Shaping a helical minibinder against a NUDIX hydrolase

A tryptophan, with its broad aromatic ring, sat on a strand at the site we are considering, with a tyrosine, a histidine and several arginines for company. The target was a NUDIX hydrolase from the Rhizobium/Agrobacterium group, possibly a single domain of it, and the binder had 82 residues. All structures and effects here came from computer prediction, and none was confirmed by experiment.

Target sequence: MTSLTLADRLAVGSSRRASKIQYGAVPYQMIEGRCAFLLITSRRTGRWIFPKGSPIEGLTPQETAAREAFEEAGVEGYVHPQSVGSYRTVKQLLRRTILNVEVFPLKVERQLEEWPEIGQRYRHWVMLKEAKRLLSDRGAIAMAEAVERLVASRASPR

Starting binder: QESIERIHKKDQLQRMIERGEEALAAGGRQSRAEVEEVLDDAAEVLEDILGPEVIESALSGRDPEADLRVLIEILKEELRKL

Predicted structure:
């Protein structure tokens, strides 16, 4: 930790809270042999992200990730049972709420034209190169890279 | 695809400016909490674009309303570049 961010300097009179756990999906589809990712915009700041949210009572991490993908991005599919990793992100930069987001690949089988958060978020399919330009968090970029490597290794061995 | 990225960026910046101006236009004690929240969001958006050092140097850290006015002007400048 080499220097304080603006968020650290403006957090007058507040203490940094412990990180919160979230679960997210990395929605993907194979299009003409290439891995495409579904990105959405966050509602508050319009930043490009993957679907994610807080743990849902009674649901597994994978089920939570799937629920968030449905509600936020309007997609359903096969959620991989194993996570590809976690990343840290900062919510409320000035108050420095740190989120630890564990993510699961979700192979999209259906894309809905009506879903709970339609009209509140943009939804955009991109290849990895574009995902790396759009995603705000370097950790989310690393997760996209991990999913692409995973699905390439699972392409049919002859 | 590049035009889609620019359209979304323009929308992001315009919405952020509108929220900032609305928070500043509101009066009373609740407007201070709103100003601080919007300042937080605006700083987050601008840090993505300009990096933390530029934003850090632009703000006092003592007057949220004045700091938000500074960020709104920076947002407008970035919007004009698109």

The binder's first helix lay against that tryptophan, target W48, while its acidic second helix ran past target R44, R47 and the loop carrying L93 and L94. Each trial mutated the best binder so far, the parent, and was compared with it.

Trial 1. We began with Q12→E and G61→S. Binder Q12, on helix 1, hydrogen-bonded to the backbone of target T45 and G46; G61, in a loop, had no lasting contact. Computed binding went down sharply, and no reliable pose emerged. Glutamate cannot donate hydrogen bonds as glutamine does, which may have mattered, though the mutations were not separated.

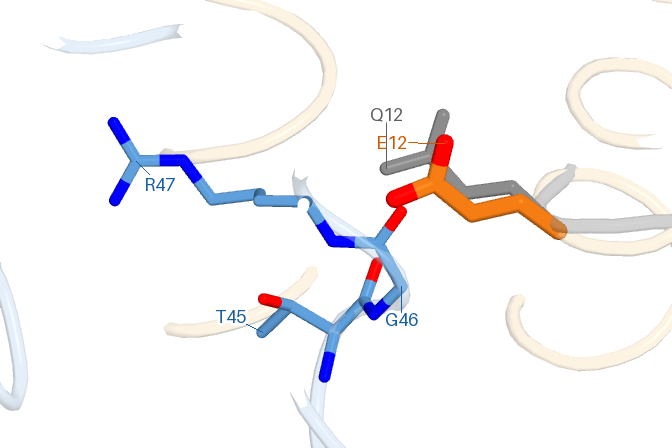
Q12→E laid onto the parent's pose near target T45, G46 and R47, with the old side chain gray, the new one orange and target residues blue. Throughout, dashed lines are the polar contacts of just the one model drawn; only those that persist from model to model count as bonds in the text.

Trial 2. D41→S and D48→Y both fell on helix 2. Binder D41 formed a salt bridge with target R44, while D48 paired with target R47 and hydrogen-bonded to S136. The pair was predicted to be harmful, and the binder's placement became uncertain. Removing two acids that faced arginines was a plausible cause.

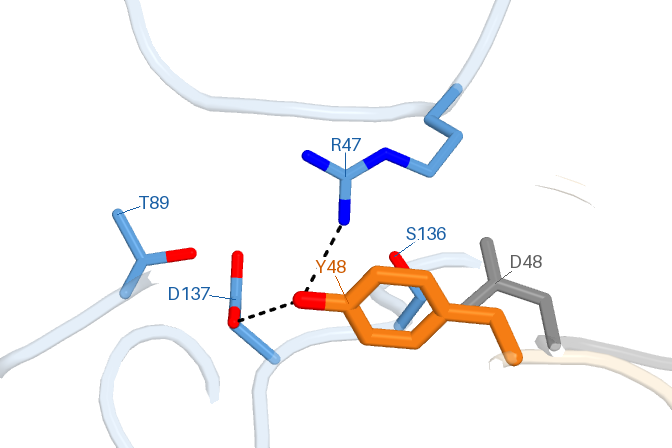
D48→Y beside target R47, T89, S136 and D137.

Trial 3. Also on helix 2 came E37→R and E47→D. Binder E37 had a salt bridge to target R44, and E47 rested against target L93. Predicted binding was greatly reduced, with no dependable pose. An arginine facing R44 could have turned attraction into repulsion, but the shortened acid may have contributed too.

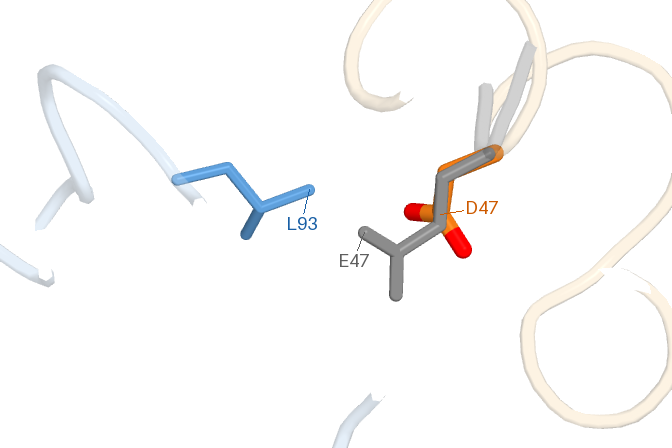
E47→D laid onto the parent's pose near target L93.

Trial 4. I4→Y changed a helix 1 residue that leaned on target H124, and P52→Y a helix 3 residue with no steady partner. Computed binding went up, and this became the parent. Binder Y4 still met H124, while Y52 lay against target L6, L10 and L93 and hydrogen-bonded to R96. Tyrosine's ring and hydroxyl seemed well matched to leucines bordered by an arginine, although neither mutation was tested alone.

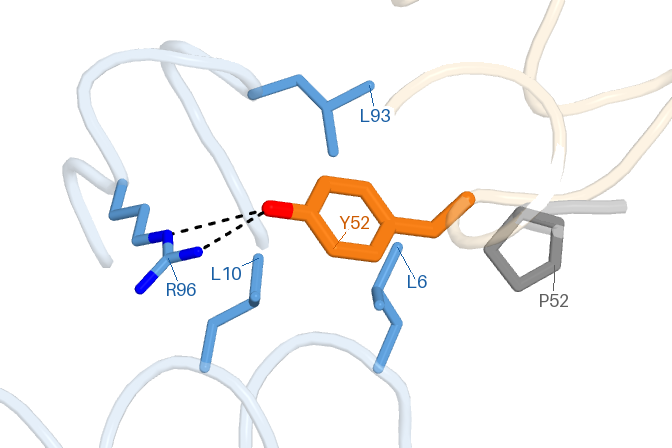
P52→Y among target L6, L10, L93 and R96.

Trial 5. E56→R reversed a charge on helix 3, where the parent's glutamate formed a salt bridge with target R96. The variant was far inferior by the score. Binder R56 found no stable partner, and binder Y52 lost touch with target L10. This spot apparently preferred an acid that could pair with the target's arginine.

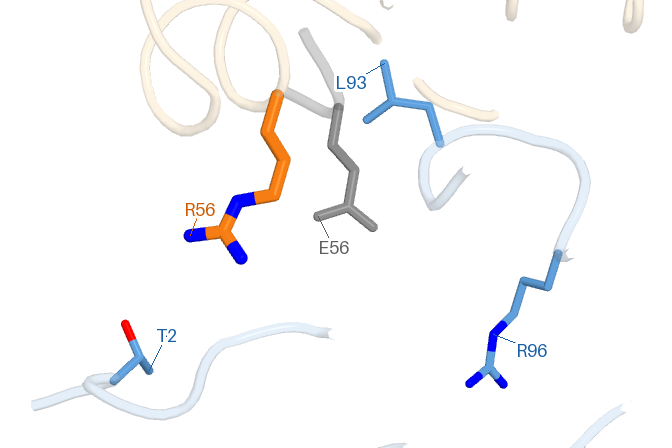
E56→R near target T2, L93 and R96.

Trial 6. E44→D was combined with E56→Q. Binder E44, on helix 2, hydrogen-bonded to target T45 and paired with R47; E56 paired with target R96. Predicted binding fell steeply, leaving no trustworthy pose. Shorter reach at 44, the missing charge at 56, or both might have been responsible.

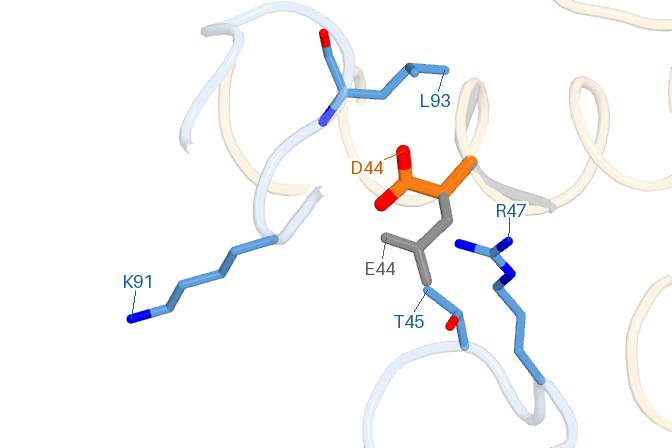
E44→D laid onto the parent's pose near target T45, R47, K91 and L93.

Trial 7. R19→K altered a helix 1 arginine that hydrogen-bonded to the backbone of target R44, despite their like charges. The mutation was predicted to be very harmful, and the complex could not be modelled with confidence. Since lysine kept the charge, arginine's reach and its flat group of hydrogen-bond donors were probably what counted.

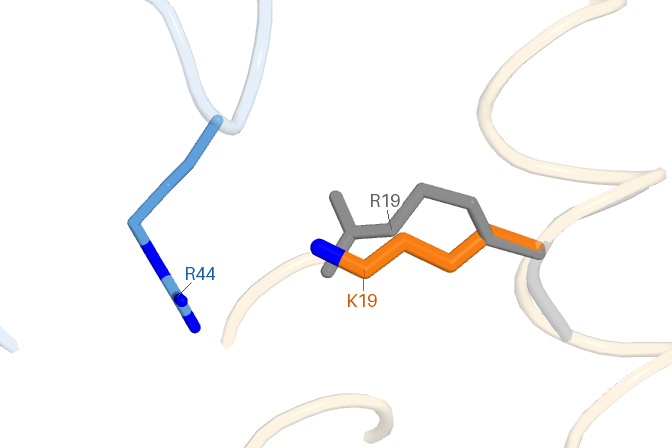
R19→K laid onto the parent's pose beside target R44.

Trial 8. Next were Q12→Y and A43→L. Binder Q12 held the backbone of target T45 and G46, and A43, on helix 2, sat against target L94. Computed binding dropped a long way, with no convincing pose. Either larger side chain could have crowded the interface. Both replacements of Q12 thus pointed to a need for its amide, though each came with a second mutation.

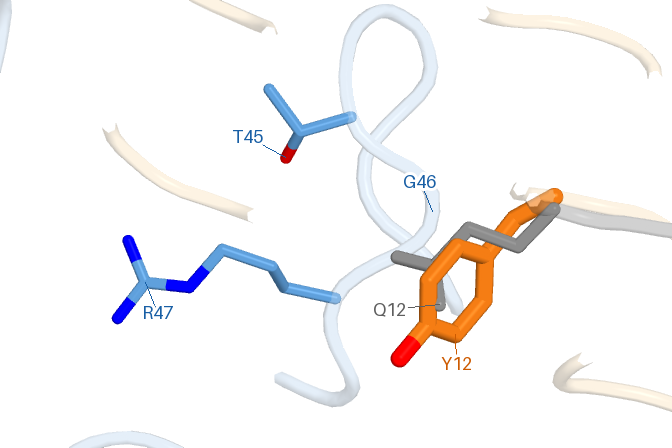
Q12→Y near target T45, G46 and R47.

Trial 9. Y4→F removed a hydroxyl from the ring against target H124, and V45→I enlarged a helix 2 residue touching target T45. Predicted binding was essentially unchanged, so the parent stayed. Binder F4 reached both H124 and W48 of the target, and I45 still touched T45. The hydroxyl at position 4 appeared dispensable.

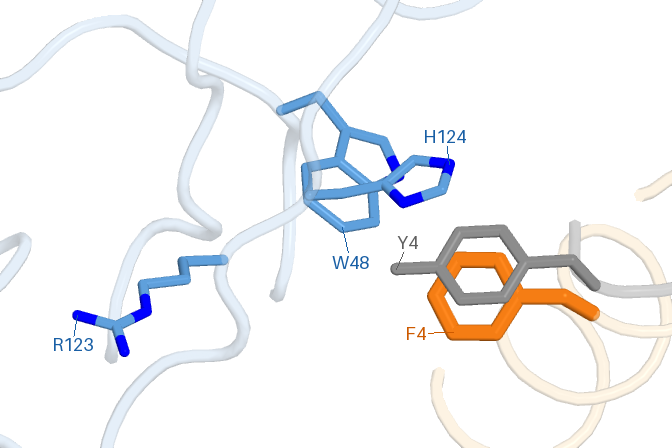
Y4→F beside target W48, R123 and H124.

Trial 10. H8→Y came with E47→A. Binder H8, on helix 1, lay against target W48 and Y122, and E47 against target L6 and L93. This variant was superior by the score, and both mutations were carried forward. Binder Y8 kept the same aromatic partners, A47 only grazed L93, and binder D11 regained a hydrogen bond to Y122 that had vanished in trial 4. The gain could have come from the larger ring, from taking a charge away from leucines, or from both.

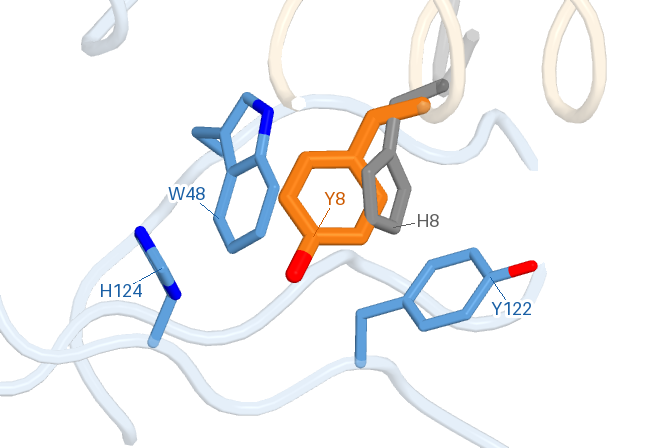
H8→Y beside target W48, Y122 and H124.

Trial 11. Y8→N replaced the ring against target W48 and Y122, while L39→F changed a helix 2 residue resting on target L94. Predicted binding was severely reduced, and no pose was credible. A small polar side chain would cover that aromatic surface poorly, though the bulkier phenylalanine might also have fitted badly.

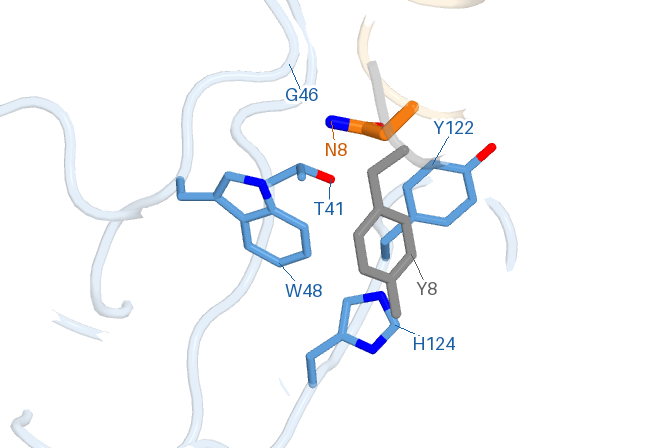
Y8→N near target G46, W48, Y122 and H124.

Trial 12. Q1→K was paired with D40→W. Binder Q1 had no regular contact, whereas D40, on helix 2, nestled against target Q92 to L94 and hydrogen-bonded to the backbone of L93, L94 and R95. Computed binding went down. Binder K1 remained unengaged, and W40 touched target L10, L94 and R95 without those hydrogen bonds. Greasy contact apparently could not replace a carboxylate gripping the loop's backbone.

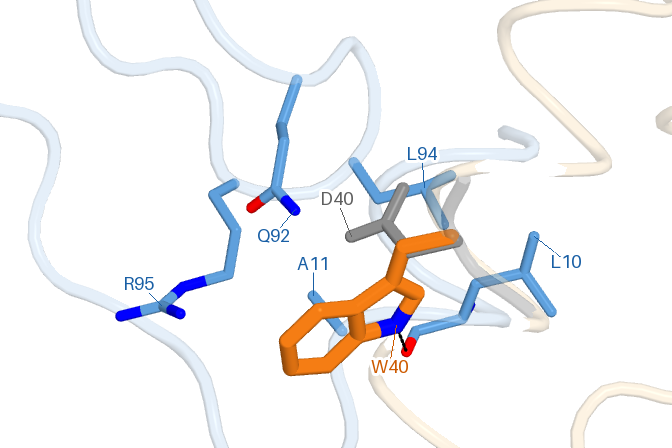
D40→W, with the parent laid onto the new pose, near target L10, Q92, L94 and R95.

Trial 13. E36→M and D48→P replaced helix 2 acids: binder E36 just brushed target R95, and D48 bonded to target R47 and S136. Together they were predicted to be harmful. Binder M36 reached target L10, but P48 held on to nothing. The lost polar bonds offered one explanation, and proline's tendency to disturb helices another.

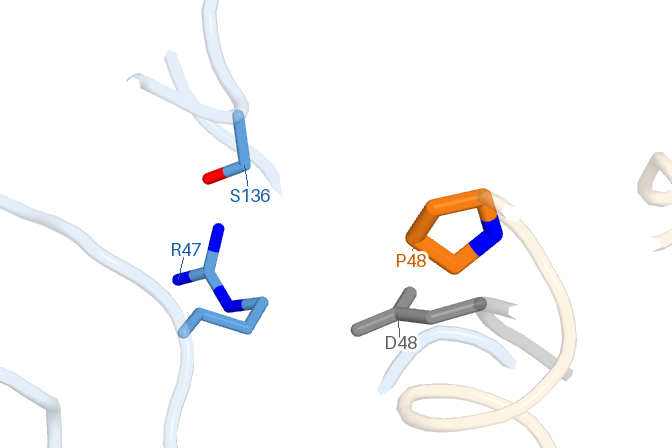
D48→P beside target R47 and S136.

Trial 14. On helix 1 came E5→R and Y8→A. Binder E5 paired with target R133 and touched L134, while Y8 covered target W48 and Y122. The result was inferior by the score. Binder R5 found a salt bridge with target E130 but sat near the positive R133, and A8 touched only Y122. Repulsion, the missing ring, or both could have outweighed the new bridge.

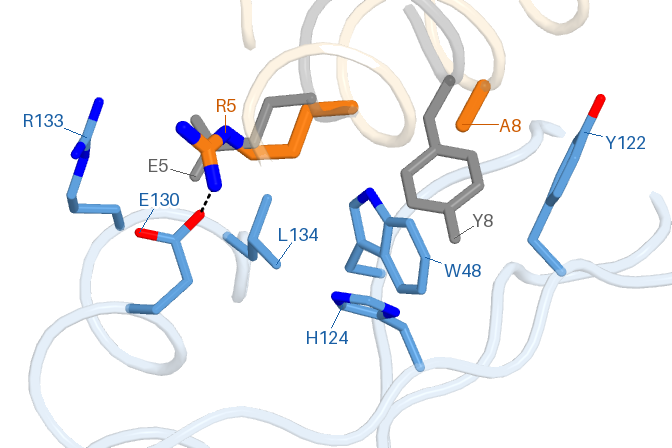
E5→R and Y8→A near target W48, Y122, E130, R133 and L134.

Trial 15. D40→R, made alone, changed the aspartate bonded to the backbone of target L93 to R95. Computed binding went down drastically. Binder R40 lay against L94 and R95, made none of those hydrogen bonds and brought its charge close to R95. The loop most likely needed a hydrogen-bond acceptor here and tolerated a positive charge poorly.

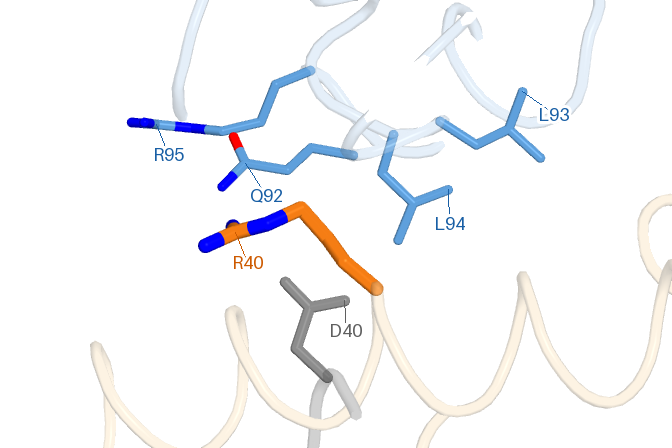
D40→R beside target Q92, L93, L94 and R95.

Trial 16. D40→E and D48→E each added one carbon to an acid, the first bonded to the target's L93 loop, the second to target R47 and S136. Predicted binding was reduced. Both glutamates kept their polar bonds; binder E40 lost its packing against L93, and E48 gained some against S136. The contacts did not clearly explain the loss, though the shorter aspartate may have fitted better at one or both positions.

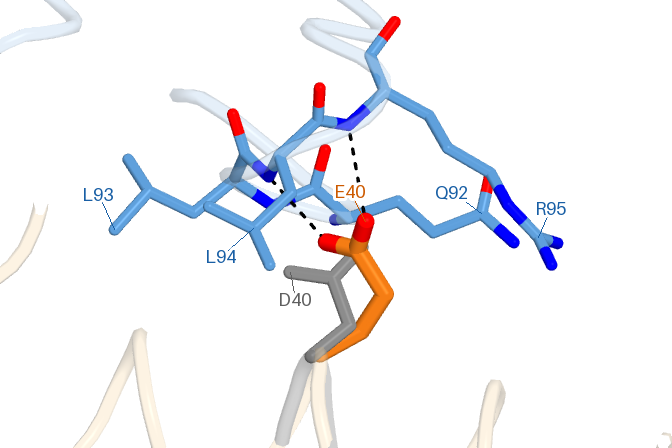
D40→E beside target Q92, L93, L94 and R95.

Trial 17. E44→K reversed the charge of the helix 2 glutamate that formed a salt bridge with target R47. Predicted binding was improved, and the mutation was kept. Binder K44 lay along target R47 and L93 and hydrogen-bonded to the backbone of K91, while binder E53 gained a salt bridge to target R9. Lysine's long chain and donor tip seemingly more than repaid the like charge nearby.

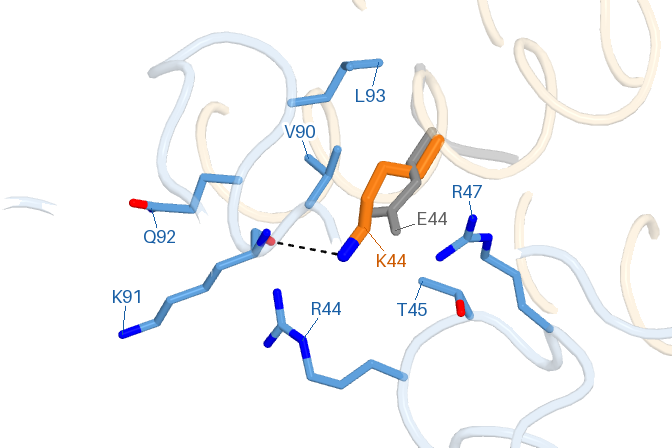
E44→K among target T45, R47, K91 and L93.

The best design came from trial 17 and carried I4→Y, H8→Y, E44→K, E47→A and P52→Y. It was far superior to the start by the score, and its interface was predicted with confidence.

Final binder: QESYERIYKKDQLQRMIERGEEALAAGGRQSRAEVEEVLDDAAKVLADILGYEVIESALSGRDPEADLRVLIEILKEELRKL

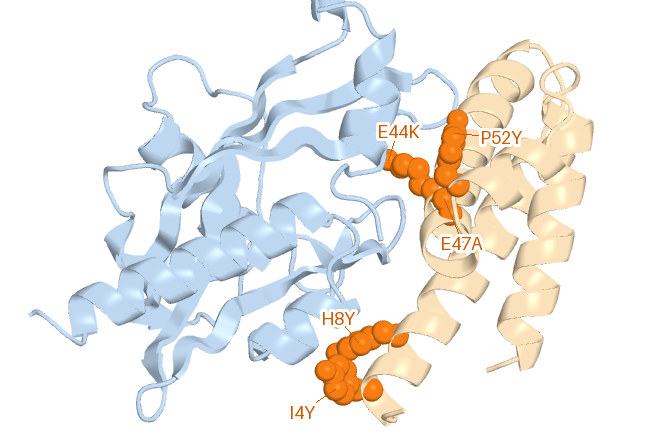
The final complex, with the target pale blue, the binder pale orange and side chains that differ from the start shown as orange spheres.

So what did this target want? The predictions favored side chains that hydrogen-bonded to its backbone: binder D40 at the L93 loop, R19 at R44, K44 at K91 and, less certainly, Q12 at T45 and G46. They favored aromatic rings at binder positions 4 and 8, against target H124, W48 and Y122, and at 52, against the target's leucines, with a small residue at 47, although all of these arrived in pairs. They also favored acids facing arginines, most clearly binder E56 with target R96, and more tentatively E5 with R133, E37 and D41 with R44, and D48 with R47. The mutations to avoid, by these predictions, were arginine at 40 or 56, lysine at 19, and probably bulk at 12 or 40 and loss of the ring at 8. Charge alone was an incomplete guide, because a lysine that reached the target's backbone was favored even beside an arginine.